Side-chain swaps in a minibinder against a VapC family toxin

The binder covers a patch of helices and adjoining loops on a bacterial VapC family toxin from a type II toxin-antitoxin system. This surface mixes charged and nonpolar side chains with exposed backbone, and the 80-residue binder meets it mainly with its first helix. All structures and binding outcomes here are computed, and none has been tested by experiment.

Target sequence: MEILLDTCSLIWLVMGGGKLSKAAQSQIEKAKTVYVSSISSFEIAHAASRGSLELPCEPDAWFYDALEKHDLSEIHLSGKIAAASVKLPRIHKDPCDRFIIATAKLTGLAVVTGDHIFKEYDIPTLS

Starting binder sequence: MRKWKRKFYRHVGEMHQLRKKLPGIDAEEMERALAALERATEAYVRELAGLSEDEAFERIARFIDEHMAALRERFKREAQ

The two are predicted to dock like this:
């Protein structure tokens, strides 16, 4: 099974603190491939710049170190994903979440997320 | 196989959370112990190269869980 992490799930996986369910942890550990969107790097850098997330190093270095250590694979934000995100139904307005939703719809990946809004886009979710 | 790294480094994150909660933990000693456990895990993974991926993963996962639990208890005791 291949899966995609949303930004919060990536942060919880790397930093600990216990908000990933045991089921989500098991799925991440057993998955053939675990993907993360490039847009999560933007969200993490933005949160760090606002002081809402403390990082031990530069945000981009943190992101790629996390991918290497946790055996995660990046899905780049393509023009196709960006265009698809605009066409999504106007249920959710956050551009970064819309990019992740569009990525999941175009790839067929289930999303590890605690956010119920993903289910409203007919995406398989794990929580 | 590299999937074992997802479990290993999730535990590393939890150990860092433990250190934040127990300031008496020696940070350098914890990092040395984690690095040593990573090397031991790598060696164990190599020993299991003849098994199927599923069988190897189950043994590696148990190895990691057991050794991390032991490290966690060790550092809790030393922080007292």
């Amino acid at each position: 099974m291949e899966i995609l992490l949303d930004t919060c799930s990536l942060i919880w996986l790397v930093m600990g603190g216990g908000k990933l369910s045991k089921a989500a942890q098991s799925q991440i550990e057993k998955a053939k491939t675990v993907y993360v969107s490039s847009i999560s790097s933007f969200e993490i850098a933005h949160a760090a710049s606002r002081g809402s997330l403390e990082l031990p190093c530069e945000p981009d270095a943190w992101f790629y170190d996390a991918l290497e250590k946790h055996d995660l694979s990046e899905i780049h934000l393509s023009g196709k994903i960006a265009a698809a995100s605009v066409k999504l139904p106007r249920i959710h307005k956050d551009p970064c979440d819309r990019f992740i939703i569009a990525t999941a719809k175009l790839t067929g990946l289930a999303v590890v997320t605690g956010d119920h809004i993903f289910k409203e886009y007919d995406i398989p979710t794990l929580s | 196989m590299r999937k074992w790294k997802r479990k290993f480094y999730r535990h590393v994150g939890e150990m860092h959370q433990l250190r934040k909660k127990l300031p008496g933990i020696d940070a350098e000693e914890m990092e040395r112990a984690l690095a040593a456990l990573e090397r031991a895990t790598e060696a164990y993974v190599r020993e299991l190269a003849g098994l199927s991926e599923d069988e190897a993963f189950e043994r590696i996962a148990r190895f990691i869980d057991e050794h991390m639990a032991a490290l966690r208890e060790r550092f809790k005791r030393e922080a007292q």

Each design is made from, and compared with, the best one so far, called the working design. Swaps always refer to binder residues.

The first design carries K5->F, in the first helix, where the lysine rests against target K69. With this swap, the binder is predicted to bind much less readily. The phenylalanine still meets K69, so the contacts do not explain the loss, though an aromatic ring may be a poor fit beside this charged part of the target.

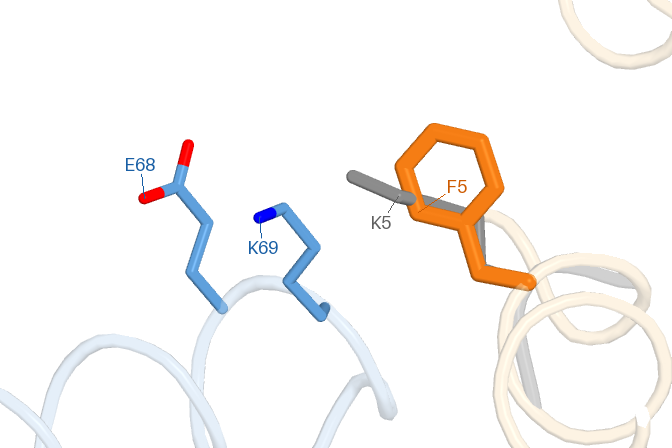
K5->F is shown near target E68 and K69, with the old side chain gray, the new one orange and target residues blue. The close-ups each come from a single predicted structure, whose polar contacts are dashed; the text follows the consensus of the predictions, so the two can differ.

The next design combines K5->E with Y9->F, one turn along the helix, where the tyrosine lies against target K69 and H70. In this variant, the modelled interaction is greatly weakened. The binder adopts a different pose, with E5 on target C8 and F9 among target C8, I11, W12 and L53. Either the charge reversal or the missing hydroxyl could disfavor the original placement.

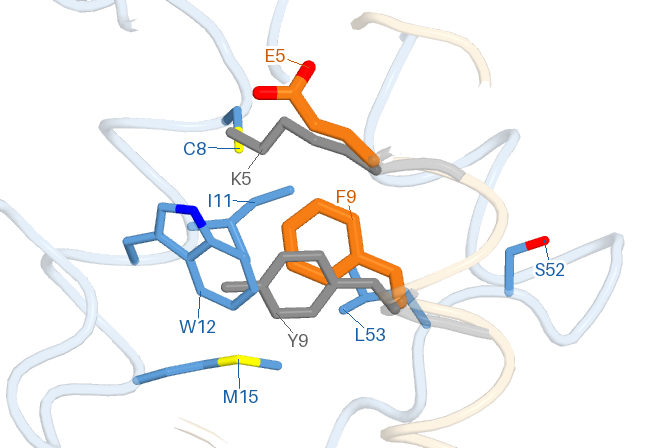
K5->E and Y9->F are shown near target C8, I11, W12 and L53, with the old binder laid onto the new pose.

K5->Y and K7->Y replace the lysine beside target K69 and another that forms a salt bridge with target E29. Swapping in both is expected to leave a far weaker binder. No reliable placement emerges. Tyrosine cannot supply the charge that pairs with E29, but the swap at position 5 may be just as responsible.

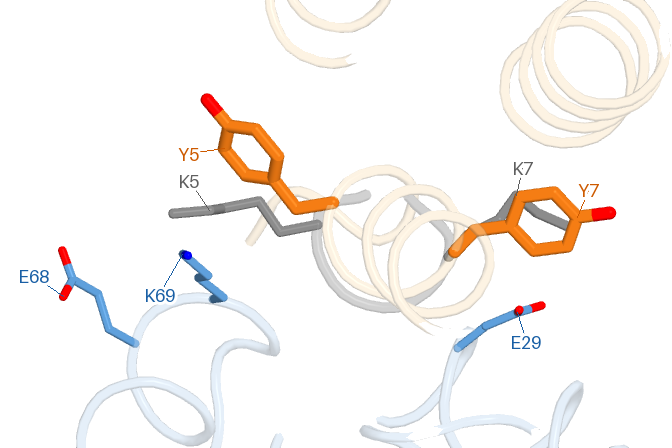
K5->Y and K7->Y are shown with target E29, E68 and K69.

K3->H removes a hydrogen bond to the backbone of target K30, while G13->M adds a side chain where the helix only grazes target V14, M15 and G16. Given these swaps, predicted binding drops. H3 makes only faint contact, and M13 settles against target M15 and G16. Binder R6 gains a bond to the target H70 backbone, but R10 loses target L13, and E14 loses target G16 and G17. The methionine may hold the helix away from that loop.

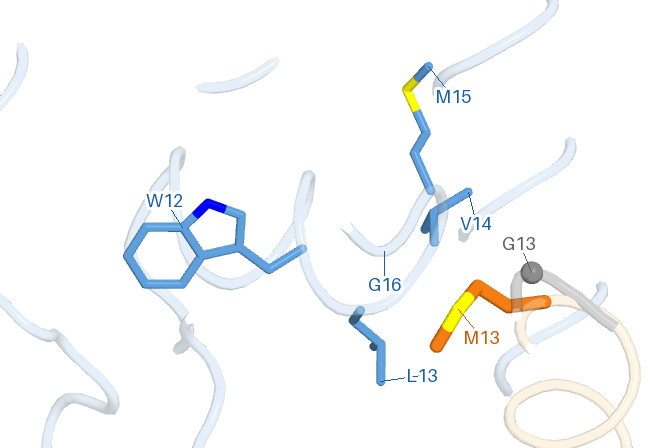
G13->M is shown with target L13, V14, M15 and G16.

Here R6->I and E14->S are examined. The arginine forms a salt bridge with target D71, hydrogen-bonds to the backbone of target I28, A31 and D71, and lies against I28, E29, V34 and H70. The glutamate touches target G16 and bonds to the G17 backbone. Computed binding is sharply diminished, and the binder's position becomes uncertain. Isoleucine can make none of the arginine's polar contacts, a plausible cause, although the serine may contribute.

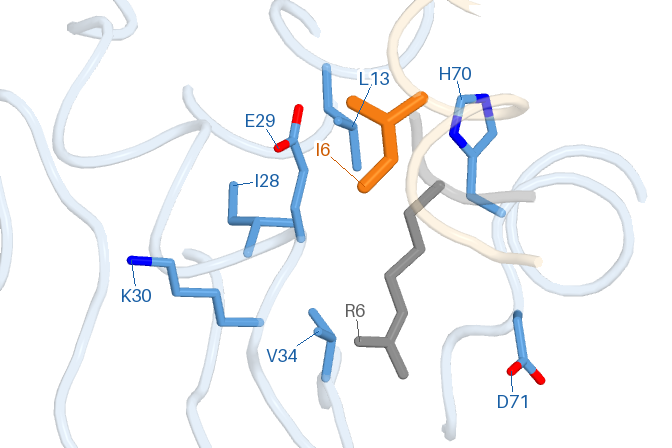
R6->I is shown with target I28, E29, V34, H70 and D71.

R6->K alters the same arginine, and E58->A trims a glutamate in the third helix that just brushes target K30. The binder is now predicted to engage the target far less readily. The model finds no dependable pose. Since E58 makes so little contact, the likelier inference is that lysine's charge cannot stand in for the broad hydrogen-bonding head of arginine.

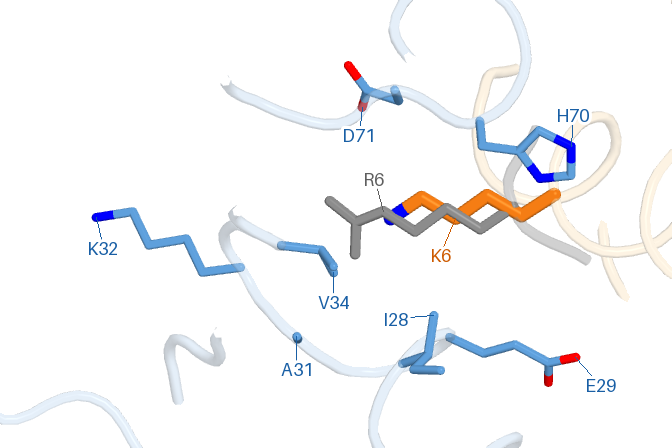
R6->K is shown with target I28, A31, V34, H70 and D71.

K5->N puts a short, neutral polar residue in place of the lysine beside target K69. In this variant, the predicted interaction is weakened. The asparagine hardly reaches target E68 and K69, suggesting that the position benefits from lysine's length, its charge or both.

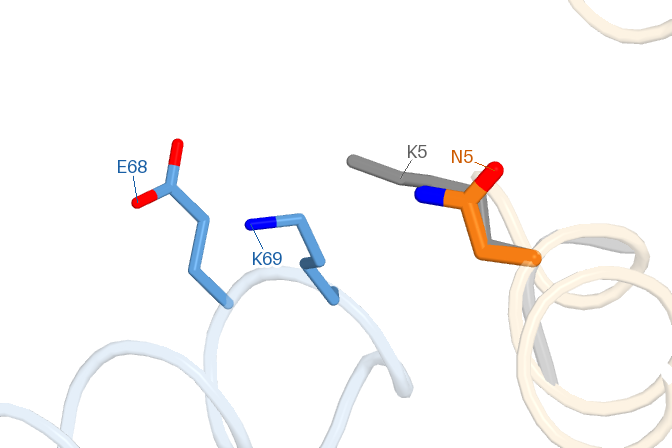
K5->N is shown with target E68 and K69.

G13->A adds a methyl group close to target V14, M15 and G16. It comes with Q17->H, further along the helix, where the glutamine bonds to the target M15 backbone and lies over G16 and G17. These swaps are expected to leave a weaker binder. A13 adds only glancing contact, H17 keeps the glycines but loses the hydrogen bond, and binder K5 slips off target K69. The missing bond may matter, though neither swap is isolated.

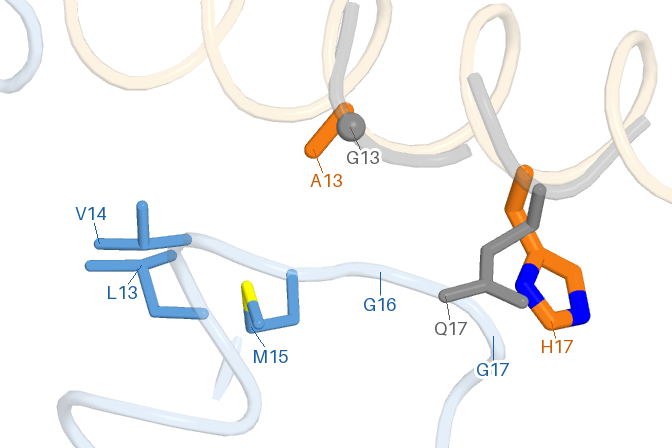
G13->A and Q17->H are shown with target V14, M15, G16 and G17.

R10->H changes a first-helix arginine that touches target L13, hydrogen-bonds to Q25 and forms a salt bridge with E29. Given this swap, predicted binding rises, and this becomes the working design. The histidine stays against L13 and Q25 and gains a hydrogen bond to the L13 backbone. The E29 salt bridge and Q25 bond are gone, as is binder K5's contact with target K69. A compact ring anchored to backbone may be worth more here than a flexible, charged side chain.

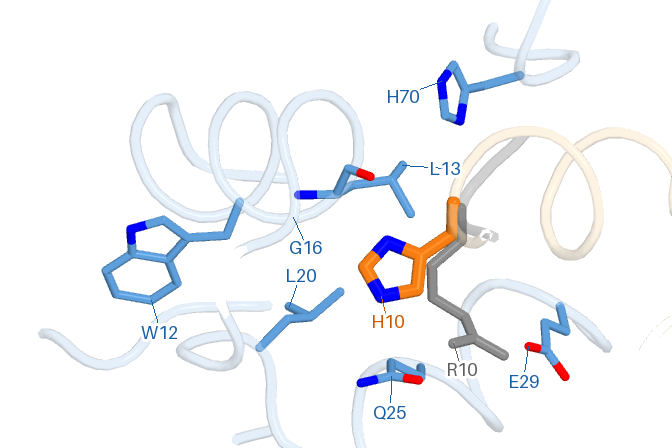
R10->H is shown with target L13, Q25 and E29.

Here Q17->M is examined alone, replacing the amide that bonds to the target M15 backbone. Modelled binding is diminished by it. The methionine touches only target G17, and a new bond from binder R6 to the target H70 backbone does not compensate. Like histidine, methionine loses the M15 bond, which suggests that glutamine's amide suits this exposed backbone.

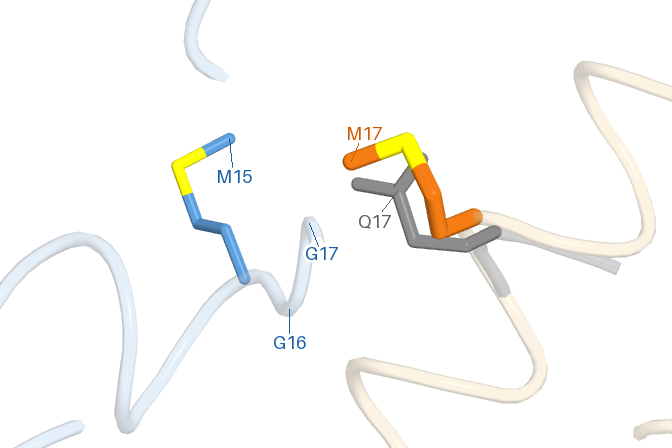
Q17->M is shown with target M15, G16 and G17.

K3->Y replaces the lysine that bonds to the target K30 backbone. The binder is then predicted to bind less readily. The tyrosine only skims target E29, while binder R6 gains the bond to the target H70 backbone but sits less snugly against D71. As with histidine, a ring seems unable to reach the backbone as a flexible lysine does.

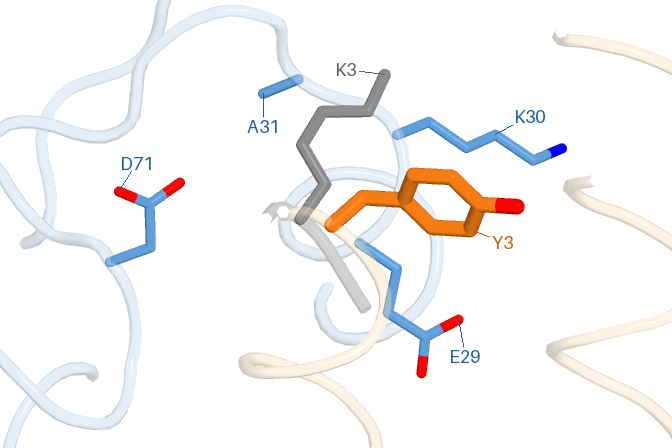
K3->Y is shown with target E29, K30, A31 and D71.

R2->H alters the residue just before the first helix, which forms a salt bridge with target D71 and bonds to the E68 backbone. Alongside it, Y9->K removes the ring on target K69 and H70. In this variant, the computed interaction is severely weakened. No trustworthy pose remains. A lost salt bridge and a new positive charge facing K69 are both plausible causes.

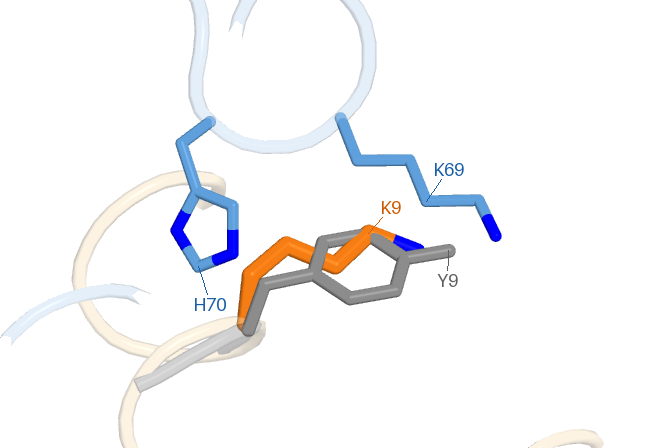
Y9->K is shown with target K69 and H70.

R6->Y is a lone swap of the arginine that links target D71 to the I28 and A31 backbone. Swapping in tyrosine is expected to leave a much weaker binder. The complex has no well-defined arrangement. This isolates position 6 and implies that bulk with a hydroxyl cannot replace arginine's charge and hydrogen-bond donors.

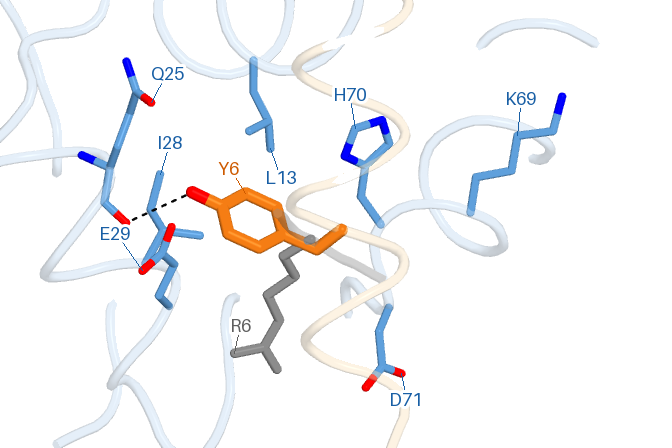
R6->Y is shown with target I28, E29, H70 and D71.

R6->K returns, now with K7->N, so both the arginine at target D71 and the lysine at target E29 change. Given the pair, predicted binding drops steeply. Again the binder cannot be placed reliably. The lysine at position 6 is shared with an earlier large loss, so this result says little about K7 alone.

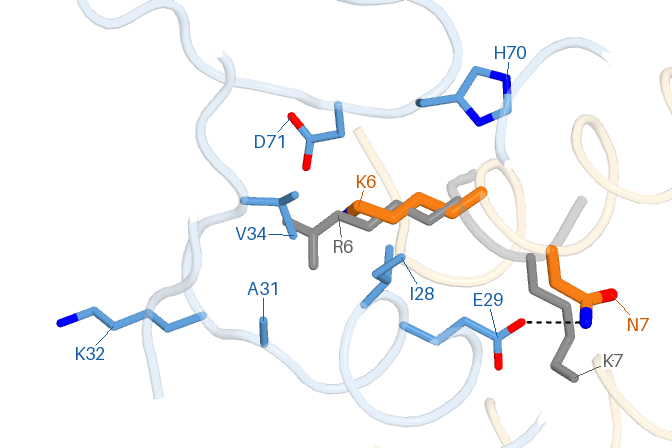
R6->K and K7->N are shown with target I28, E29, A31 and D71.

Here K3->L and Y9->R are examined, changing the residues that meet the target K30 backbone and target K69 and H70, respectively. Modelled binding is greatly diminished, and the pose is unresolved. Leucine's side chain cannot donate a hydrogen bond, and arginine brings positive charge toward K69; either could be to blame.

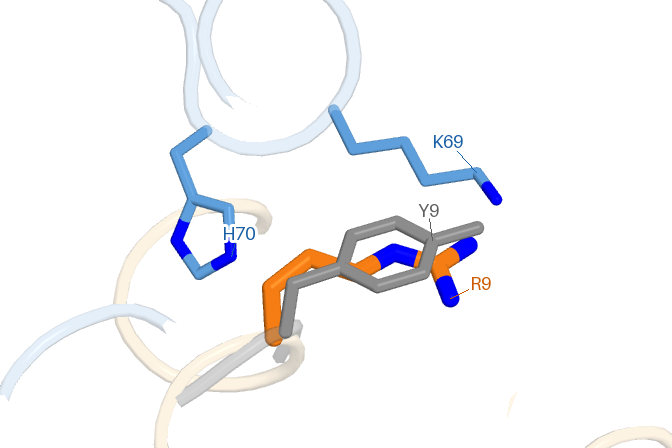
Y9->R is shown with target K69 and H70.

R6->P replaces the arginine at target D71, and E14->D shortens the glutamate on target G16 and G17. With both, the binder is predicted to bind far less readily. P6 touches only target H70, and D14 keeps the G17 bond but leaves G16. Binder R2 loses target D71, while K3 trades its bond to target K30 for a salt bridge with D71. Proline probably costs both the arginine's network and some helix stability.

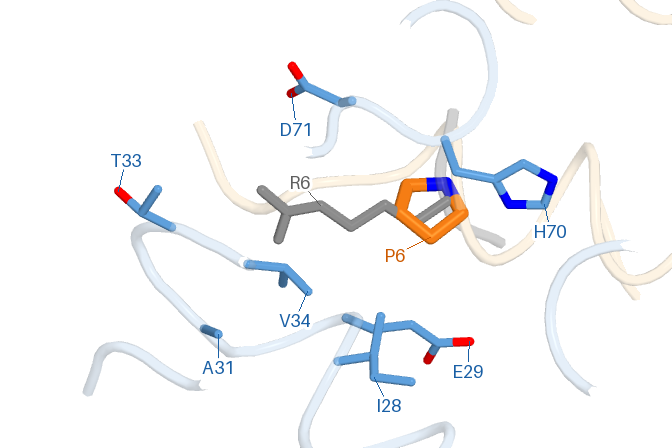
R6->P is shown with target I28, A31, H70 and D71.

Y9->W enlarges the ring on target K69 and H70, and F57->L reduces a third-helix residue resting on target E29. In this variant, the predicted interaction is strengthened, and it becomes the working design. W9 keeps both partners, L57 scarcely reaches E29, and binder K3 exchanges its bond to target K30 for contact with K32. The broader ring may cover K69 and H70 better, but the contacts do not show which swap brings the gain.

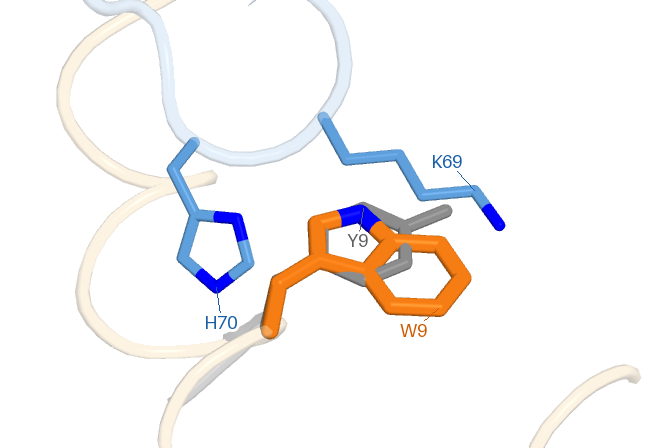
Y9->W is shown with target K69 and H70.

The best design overall therefore carries R10->H, Y9->W and F57->L. It is predicted to bind far better than the starting binder, with a confidently modelled interface.

Final binder sequence: MRKWKRKFWHHVGEMHQLRKKLPGIDAEEMERALAALERATEAYVRELAGLSEDEALERIARFIDEHMAALRERFKREAQ

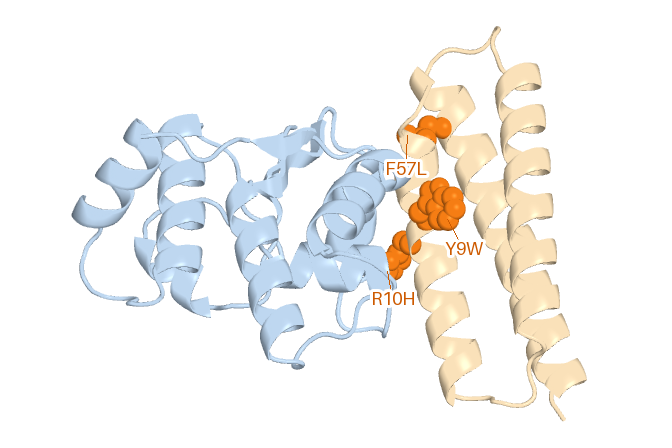
The final complex is shown with the target pale blue, the binder pale orange and the side chains that differ from the start as orange spheres.

Against this target, the predictions favor a helix anchored by arginine at binder position 6, pairing with target D71 and bonding to the surrounding backbone. They favor an aromatic residue at 9 over target K69 and H70, with tryptophan doing best in the company of L57, and histidine at 10 for the target L13 backbone. Glutamine at 17 suits the target M15 backbone, and long, flexible lysines suit positions 3 and 5, which in the final model bond to target A31 and E68, respectively. Binder R2 and K7 meet the target's acidic residues, and G13 and E14 lie by its glycine-rich loop, though none of these was changed alone. The predictions argue against replacing R6, even with lysine, against rings at 3 or 5, and against giving up the amide at 17. Less directly, they also disfavor positive charge at 9 and added bulk at 13.